Researcher: I want to learn what makes a nanobody better against one target, the DUF2218 domain-containing protein from Corynebacterium. Residues in both chains are counted in plain sequence order, not by an antibody numbering scheme.
Target sequence: MTTESTAHVITDRPGRYGKQLTSHLGRRLQSSWDAEAEHGQITFGGEEFSGGLVGEVTLTAAEGTLLLELTTEEQHVEQIESVVGRHLVGFGKKDELNVSFERSNGTAGTSYTAADAPGPKPREER
Starting nanobody: DVQLQASGGGSVQAGGSLRLSCVASQNVSSFNTLGWYRQVPGSQRERVALIVKGKELYAGSVEGRFTISRDNAKNSIYLQMNNLKPEDSAVYYCRATRFRIYWGQGTQVTVSS

In silico complex, binder last:
Amino acid sequence: MTTESTAHVITDRPGRYGKQLTSHLGRRLQSSWDAEAEHGQITFGGEEFSGGLVGEVTLTAAEGTLLLELTTEEQHVEQIESVVGRHLVGFGKKDELNVSFERSNGTAGTSYTAADAPGPKPREER
Amino acid sequence: DVQLQASGGGSVQAGGSLRLSCVASQNVSSFNTLGWYRQVPGSQRERVALIVKGKELYAGSVEGRFTISRDNAKNSIYLQMNNLKPEDSAVYYCRATRFRIYWGQGTQVTVSS
Repeated sequence: MTTESTAHVITDRPGRYGKQLTSHLGRRLQSSWDAEAEHGQITFGGEEFSGGLVGEVTLTAAEGTLLLELTTEEQHVEQIESVVGRHLVGFGKKDELNVSFERSNGTAGTSYTAADAPGPKPREER
Repeated sequence: DVQLQASGGGSVQAGGSLRLSCVASQNVSSFNTLGWYRQVPGSQRERVALIVKGKELYAGSVEGRFTISRDNAKNSIYLQMNNLKPEDSAVYYCRATRFRIYWGQGTQVTVSS
């Protein structure tokens, strides 16, 4: 079942982060970025390296915010949220970005902060 | 809430033209993105054309053949589709975004050889 998920990422540099995320994920995924419109898209096409994820992410810079819009399947939405959110908070660690997703299917979306960025594992497991 | 009403689909032979229309229930200037997606059975929806910050963005497969436009007075967007090919056959959806994604109902386009 198709579901949508949206995040509004507060930042003074929405175009920079949108371009950076699109470029990074676009090394392996189909993507495009238009610098004049400050708009991009990333397509998960069911590739084996992504675990078979299927969906589209669009990125739109607006005043003071980066708009992230996912269109995907219910079974893929959480993992796509994680890929997008964790990478973005990693790029924006100095800006302390927060990414919180809201879904159209009534389930709670996921949220990410700098602590969720890809990198060294936390020292404590307890 | 936002409603989008798409129309203008139909059957044409290859090389022909169609014009799709989409009327919004709210001012079309209030959306971050406006445009058209299409879908064939068994595939995910794919972007065809968008208007973002006044700029027209096209999928490579339709560039030069399709033109998106907006009429703010009529709260409408249009897709002029020229030199149609059988691979353009799909259900076409208008899409708008603001706080979330809004979809119109689809309109079928069928292009025969």
How does this starting design sit?

Modeller: One caution first: every structure here is a prediction, and every verdict on binding is inferred from those structures, with nothing measured. In the model, the nanobody lies across several of the target's strands and nearby loops. Its CDR2 faces an acidic stretch. Binder K55 forms salt bridges with target D34 and E36, binder K53 forms one with target E38, and binder L50, V52 and L57 rest against target H39. In CDR3, binder R95 pairs with target E69, binder T97 and I101 touch that same E69, and the backbone of binder F99 hydrogen-bonds to target H8. CDR1 adds binder N32 against target L67. The framework helps too: binder Y37 reaches target E56, binder Q44 bonds to the backbone of target F44 and G55, and binder W103 bonds to target E4.

Researcher: Start with CDR1, where N32 lies against the target's L67. How does N32H affect the bound state?

Modeller: The bound state is predicted to be stabilised, so H32 is carried forward and this variant becomes the current lead. N32 touches target L67, and H32 touches the same residue. Histidine's larger, aromatic side chain may simply cover that greasy leucine better than a small polar asparagine does.

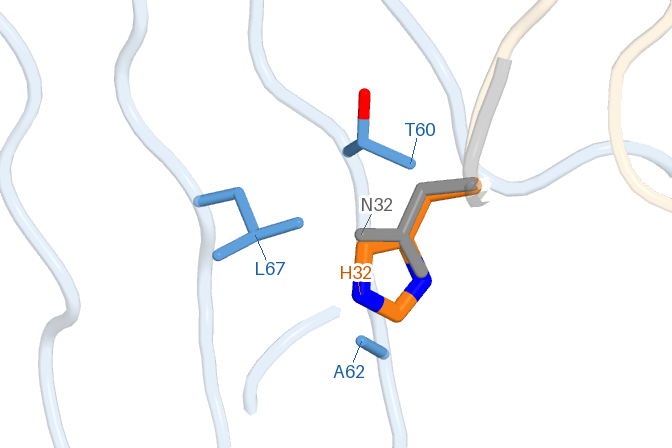
The N32H change in close-up, with the old side chain in gray, the new one in orange, and target residues T60, A62 and L67 in blue. The close-ups each come from a single predicted structure, whose polar contacts are dashed; the description keeps to bonds found in a majority of the models.

Researcher: Next, two changes together: L50A in CDR2, at the residue touching target H39, and F99N in CDR3, where the backbone holds target H8. Is predicted binding increased, decreased or unchanged?

Modeller: Increased, by the prediction, and both changes join the current lead. A50 no longer touches the target steadily, while N99 keeps the backbone hydrogen bond to target H8. Nearby, binder R47 gains hydrogen bonds to target H39 and Q41 and also rests on Q41. The smaller alanine may leave R47 more room, but the two changes arrive together, so neither can be given the credit.

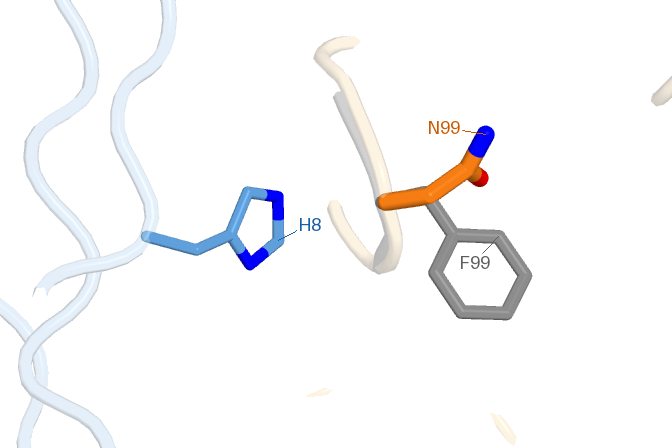
The F99N change in close-up, with target residue H8.

Researcher: My colleague thinks the R100S variant binds more poorly than the current lead. R100 is in CDR3, near target T6. Is that right?

Modeller: Your colleague is right as far as the prediction goes, and the drop is large. The lead keeps R100. The contacts don't explain it: R100 makes only marginal contact with target T6, and so does S100. Serine is shorter and gives up the positive charge, but no recorded partner for that charge is lost.

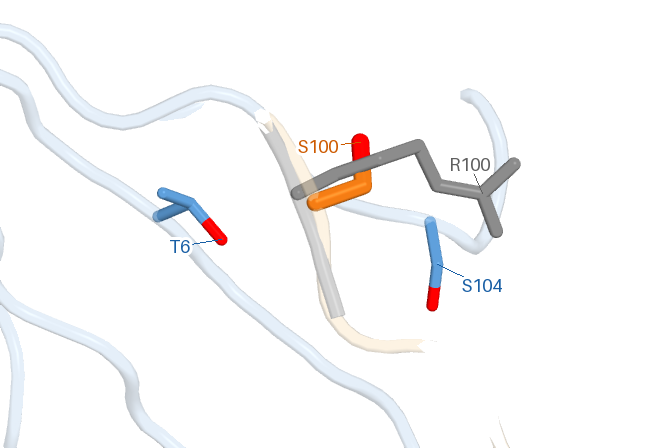
The R100S change in close-up, with target residues T6 and S104.

Researcher: I'm deciding whether to order K53Y. K53 is the CDR2 lysine facing target E38. Better or worse than the current lead?

Modeller: Worse, with a large predicted drop, so K53 stays. In the lead, K53 touches target A37, forms a salt bridge with target E38 and hydrogen-bonds to the backbone of target A61. Y53 does none of this. The whole binder is placed differently, and Y53 lands against target T43, F44, G45 and G46. Tyrosine carries no positive charge to pair with E38, which may be why the original placement is lost.

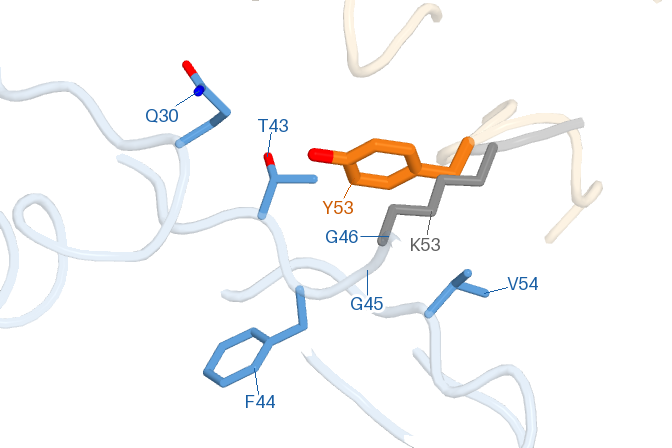
The K53Y change in close-up, the old binder laid onto the new pose, with target residues Q30, T43, F44, G45, G46 and V54.

Researcher: Back to CDR3. R98 sits at the margin of the interface, near target H8 and L67. What does R98L do to the bound state?

Modeller: It is predicted to be stabilised, and L98 enters the current lead. The contacts offer little explanation, because arginine and leucine alike only graze target H8 and L67. The change swaps a long charged side chain for a shorter greasy one, but how that helps isn't visible at the interface.

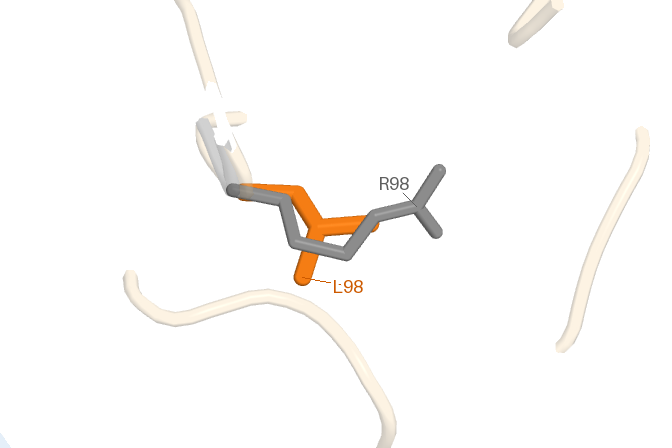
The R98L change in close-up, where no target residue is close enough to be drawn.

Researcher: Now a pair: T33V in CDR1, at the residue touching target T60, and T97S in CDR3, at the residue touching target E69. Increased, decreased or unchanged?

Modeller: Unchanged, or close to it, in the prediction, so the lead stays as it is. V33 keeps target T60 and adds H39. S97 hydrogen-bonds to target E69 where T97 rests against it. Elsewhere, binder R47 loses its hydrogen bond to target Q41. Both replacements are close in size to the originals, and the small gains and losses may cancel.

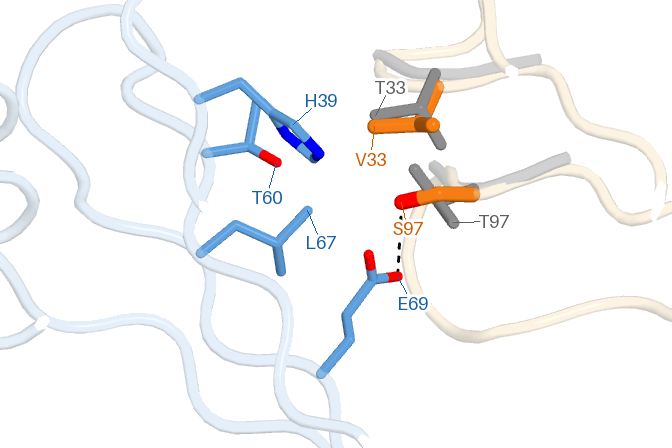
The T33V and T97S changes in close-up, with target residues H39, T60, L67 and E69.

Researcher: V52 in CDR2 touches target A37 and H39. Does V52A bind more poorly than the current lead, as my colleague believes?

Modeller: No, predicted binding is comparable, and V52 remains in the lead. A52 keeps target H39 but gives up A37, as a smaller side chain might. Around it, binder K53 rests on target E38 but loses its bond to the backbone of target A61, while binder R95 gains a hydrogen bond to target T58. The losses seem to be offset.

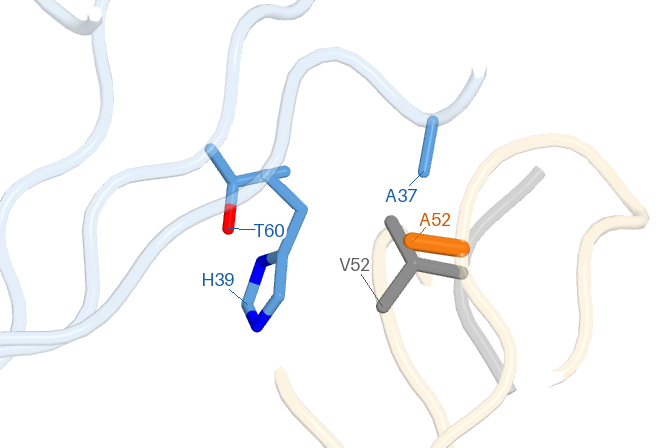
The V52A change in close-up, with target residues A37, H39 and T60.

Researcher: Two neighbours in CDR3 change together next: L98Q, at the edge near target H8 and L67, and N99P, where the backbone bonds to target H8. Should I order that variant? Better or worse?

Modeller: Worse, and by a wide margin in the prediction. The lead keeps L98 and N99. The model doesn't settle on a trustworthy placement, so there are no new contacts to interpret. Position 99 works through its backbone, and proline stiffens the backbone, which may disturb the loop. Still, the pair can't be separated, so the blame stays shared.

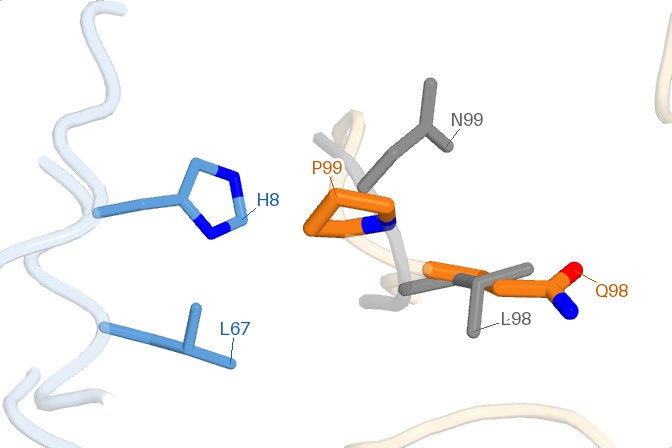
The L98Q and N99P changes in close-up, with target residues H8 and L67.

Researcher: What about K53R with N99F? One swaps the CDR2 lysine at target E38 for arginine, and the other puts phenylalanine back at position 99. What happens to the bound state?

Modeller: It is predicted to be strongly destabilised, so K53 and N99 stay in the lead. Yet the contacts look almost intact. R53 keeps target A37, the salt bridge with E38 and the bond to the backbone of A61, and F99 keeps its backbone bond to target H8. Binder R47 does lose its hydrogen bond to target Q41, but the T33V and T97S variant loses that too and holds level. The drop is unexplained, and it belongs to the pair.

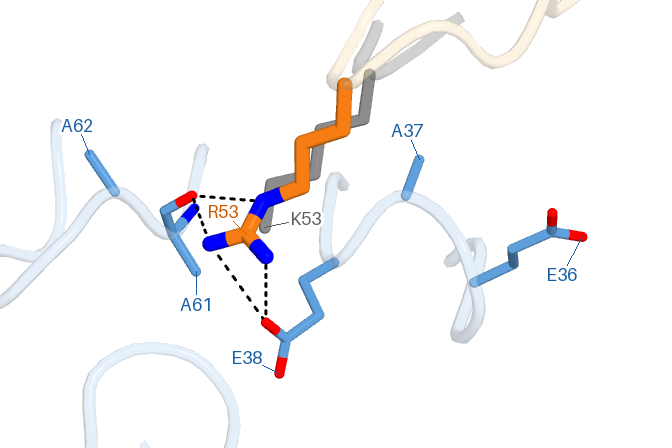
The K53R change in close-up, with target residues E36, A37, E38, A61 and A62.

Researcher: Target E69 is touched by both R95 and T97 of the binder. Take R95A and T97Y together: increased, decreased or unchanged?

Modeller: Decreased, heavily, in the prediction, and the lead is untouched. R95 has a salt bridge with target E69, and T97 rests on that same glutamate. In the variant, no placement is reliable enough to read. Alanine has no charge to offer E69 and tyrosine is much bulkier than threonine, so either could be at fault; this pair alone can't say which.

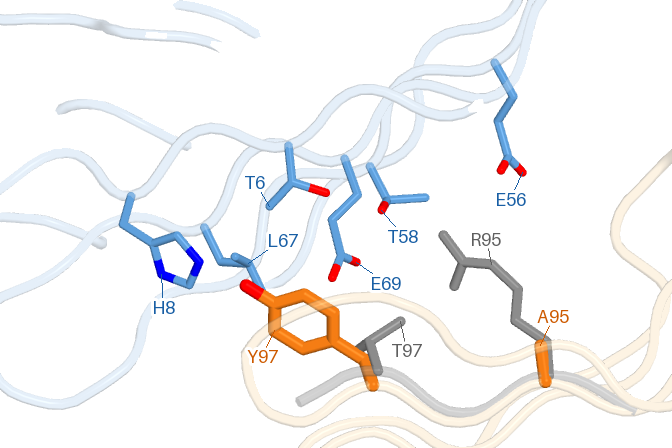
The R95A and T97Y changes in close-up, the variant laid onto the earlier design's pose, with target residues T6, H8, E56, T58, L67 and E69.

Researcher: Then take position 95 alone. My colleague expects R95N to bind more poorly than the current lead. Do you agree?

Modeller: Yes, the prediction sides with your colleague, and the loss is large. R95 stays. Asparagine is polar but uncharged, so it can't replace the salt bridge to target E69, and the model again finds no dependable placement. With only this residue changed, the result points to R95 itself as important.

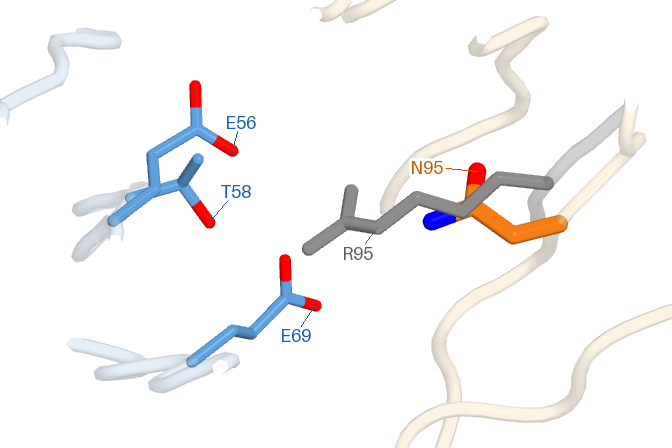
The R95N change in close-up, with target residues E56, T58 and E69.

Researcher: In CDR2, L57 lies against target D34 and H39. If I ordered L57T, would it do better or worse than the current lead?

Modeller: Worse, with a large predicted drop, and L57 is kept. No confident arrangement emerges for T57, so its contacts are unknown. Threonine is smaller and more polar than leucine, so it probably fills the space beside target H39 less well.

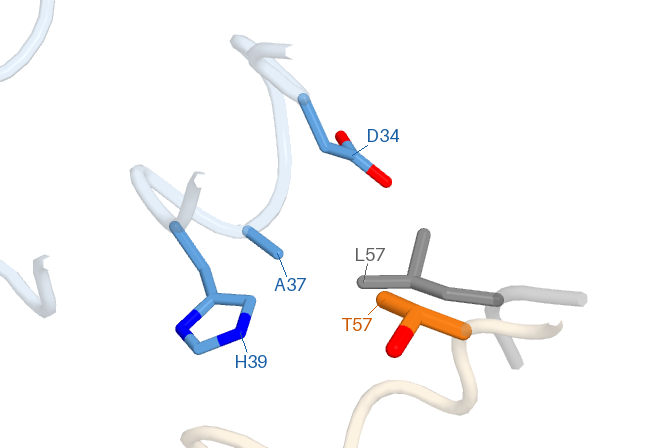
The L57T change in close-up, with target residues D34, A37 and H39.

Researcher: And T97Y by itself, with R95 left in place to pair with target E69? How is the bound state affected?

Modeller: It is predicted to be strongly destabilised, so T97 stays in the lead. T97 rests on target E69, but with Y97 the model reaches no reliable placement. Tyrosine's bulk is the likeliest problem, since the similarly small serine is tolerated here alongside T33V. This also shows that T97Y is damaging without R95A.

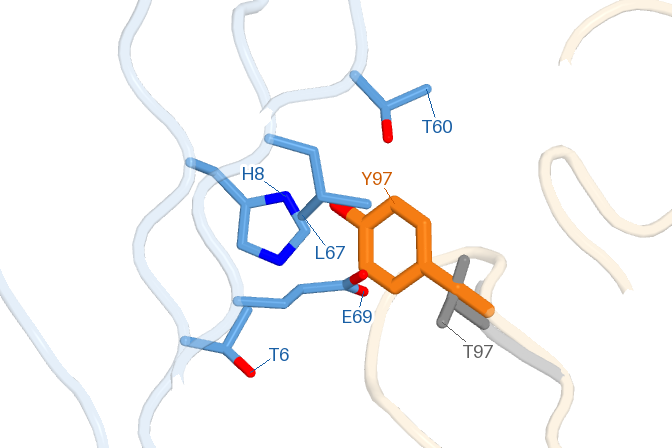
The T97Y change in close-up, the variant laid onto the earlier design's pose, with target residues T6, H8, T60, L67 and E69.

Researcher: Position 99 again, this time with a longer polar side chain: N99Q. Increased, decreased or unchanged?

Modeller: Essentially unchanged, according to the prediction, and the lead keeps N99. Q99 holds the same backbone hydrogen bond to target H8. Glutamine has the same kind of polar group as asparagine on a slightly longer chain, so the extra length appears to matter little.

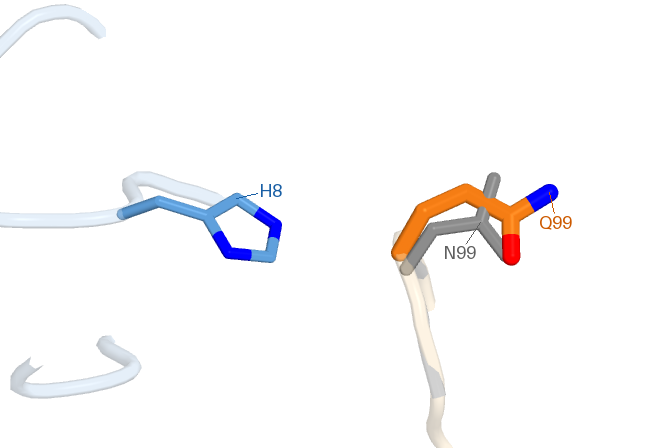
The N99Q change in close-up, with target residue H8.

Researcher: L57F puts a larger, aromatic side chain against target D34 and H39. Is my colleague right that it binds more poorly than the current lead?

Modeller: Yes, by the prediction, and much more poorly. L57 stays. What's instructive is that F57 touches more, adding target A37 to D34 and H39. Binder Q44, T97 and W103 also pick up contacts, with target E73, L67 and E4 respectively. Against that, Q44 loses its bond to the backbone of target F44, and binder R47 no longer rests on target Q41. The larger ring may push its surroundings out of a better arrangement, so more contact isn't automatically better.

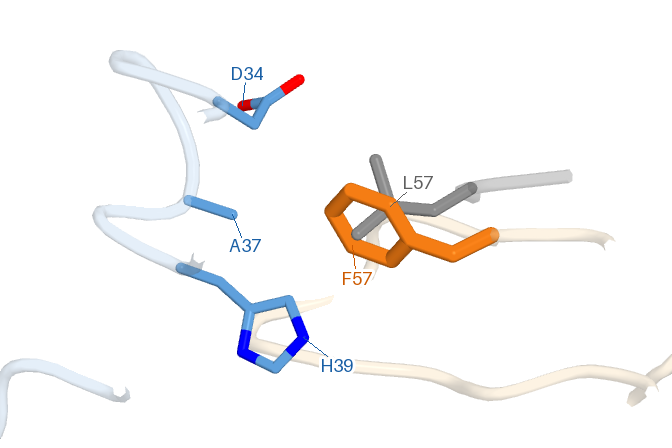
The L57F change in close-up, with target residues D34, A37 and H39.

Researcher: Next, T97S together with L98R, which restores the starting arginine at position 98 near target H8 and L67. Would that be better or worse to order?

Modeller: Neither; it is predicted to be about the same, so the lead keeps T97 and L98. S97 hydrogen-bonds to target E69, and R98 grazes target H8 and L67 just as L98 does. Binder T33 loses its contact with target T60, and R47 loses its hydrogen bond to target Q41. The contacts don't show why R98 costs nothing here when R98L gave a gain. With two changes made at once, the effect of 98 can't be isolated.

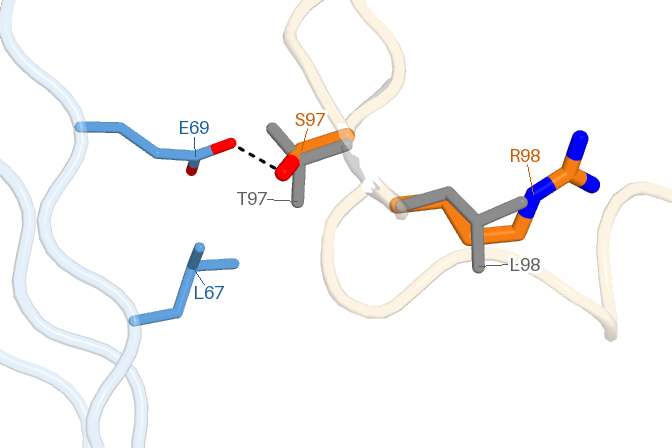
The T97S and L98R changes in close-up, with target residues L67 and E69.

Researcher: And N99A, which trims position 99 to a small nonpolar side chain while leaving a backbone to meet target H8? What becomes of the bound state?

Modeller: It is predicted to be destabilised, plainly though not drastically, and N99 stays. A99 keeps the backbone bond to target H8, so that bond alone isn't enough. Binder Q44 loses its bond to the backbone of target F44. Asparagine and glutamine both hold up here while alanine doesn't, which suggests that a polar side chain helps, although none is seen touching the target.

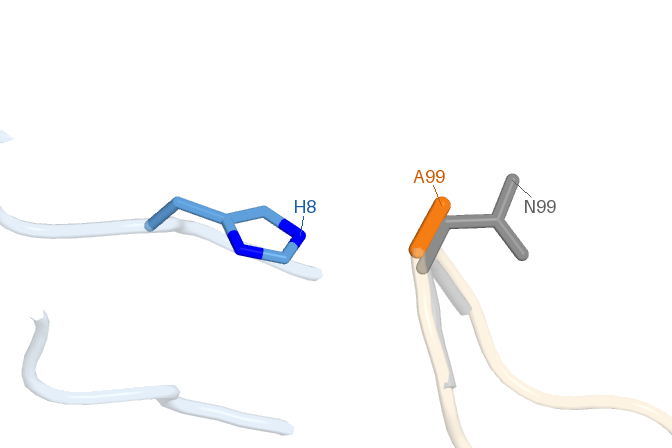
The N99A change in close-up, with target residue H8.

Researcher: So which design stands as the overall best, and what does it carry?

Modeller: The lead with N32H, L50A, R98L and F99N, predicted to bind far better than the starting design.
Final nanobody: DVQLQASGGGSVQAGGSLRLSCVASQNVSSFHTLGWYRQVPGSQRERVAAIVKGKELYAGSVEGRFTISRDNAKNSIYLQMNNLKPEDSAVYYCRATLNRIYWGQGTQVTVSS
Its modelled interface is confident. It keeps the starting design's salt bridges from binder K53, K55 and R95, and adds binder R47 bonded to target H39 and Q41.

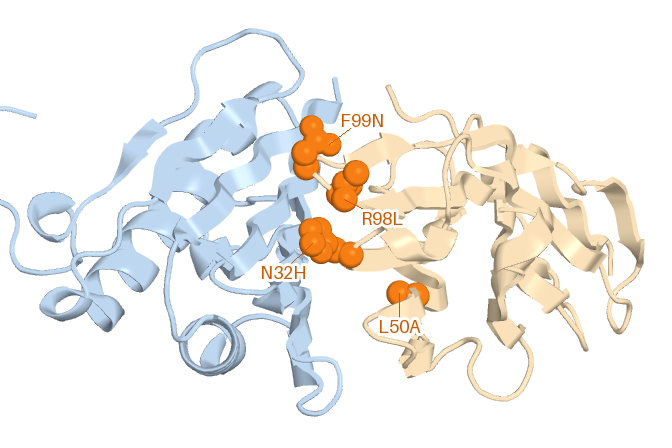
The whole final complex, with the target in pale blue, the binder in pale orange, and the side chains that differ from the start as orange spheres.

Researcher: What does this target want from a binder, then?

Modeller: The predictions favor positive charge where the target is acidic. R95 opposite target E69 is the clearest case, since neutral asparagine fails there on its own. K53 opposite target E38 should not become tyrosine; arginine was tried only alongside N99F, so its own effect is open. K55 bridges target D34 and E36 and is worth keeping, though no change tests it.

Position 57 favors leucine: threonine and phenylalanine both fail against target D34 and H39. Position 97 favors something small, threonine or serine, and tyrosine should be avoided. Position 99 favors a polar asparagine or glutamine over alanine; proline and phenylalanine look unpromising, but each was tried only with a partner. R100 should stay arginine, for reasons the contacts don't reveal.

Histidine at 32 is favored over asparagine against target L67. Position 52 tolerates alanine. At 98, leucine helps when changed alone, but arginine costs nothing beside T97S, so that preference is soft. The value of alanine at 50 is also uncertain, because it arrived with N99. Above all, contacts are a guide and not a verdict: some variants keep nearly all of them, or even gain some, and are still predicted to bind much worse.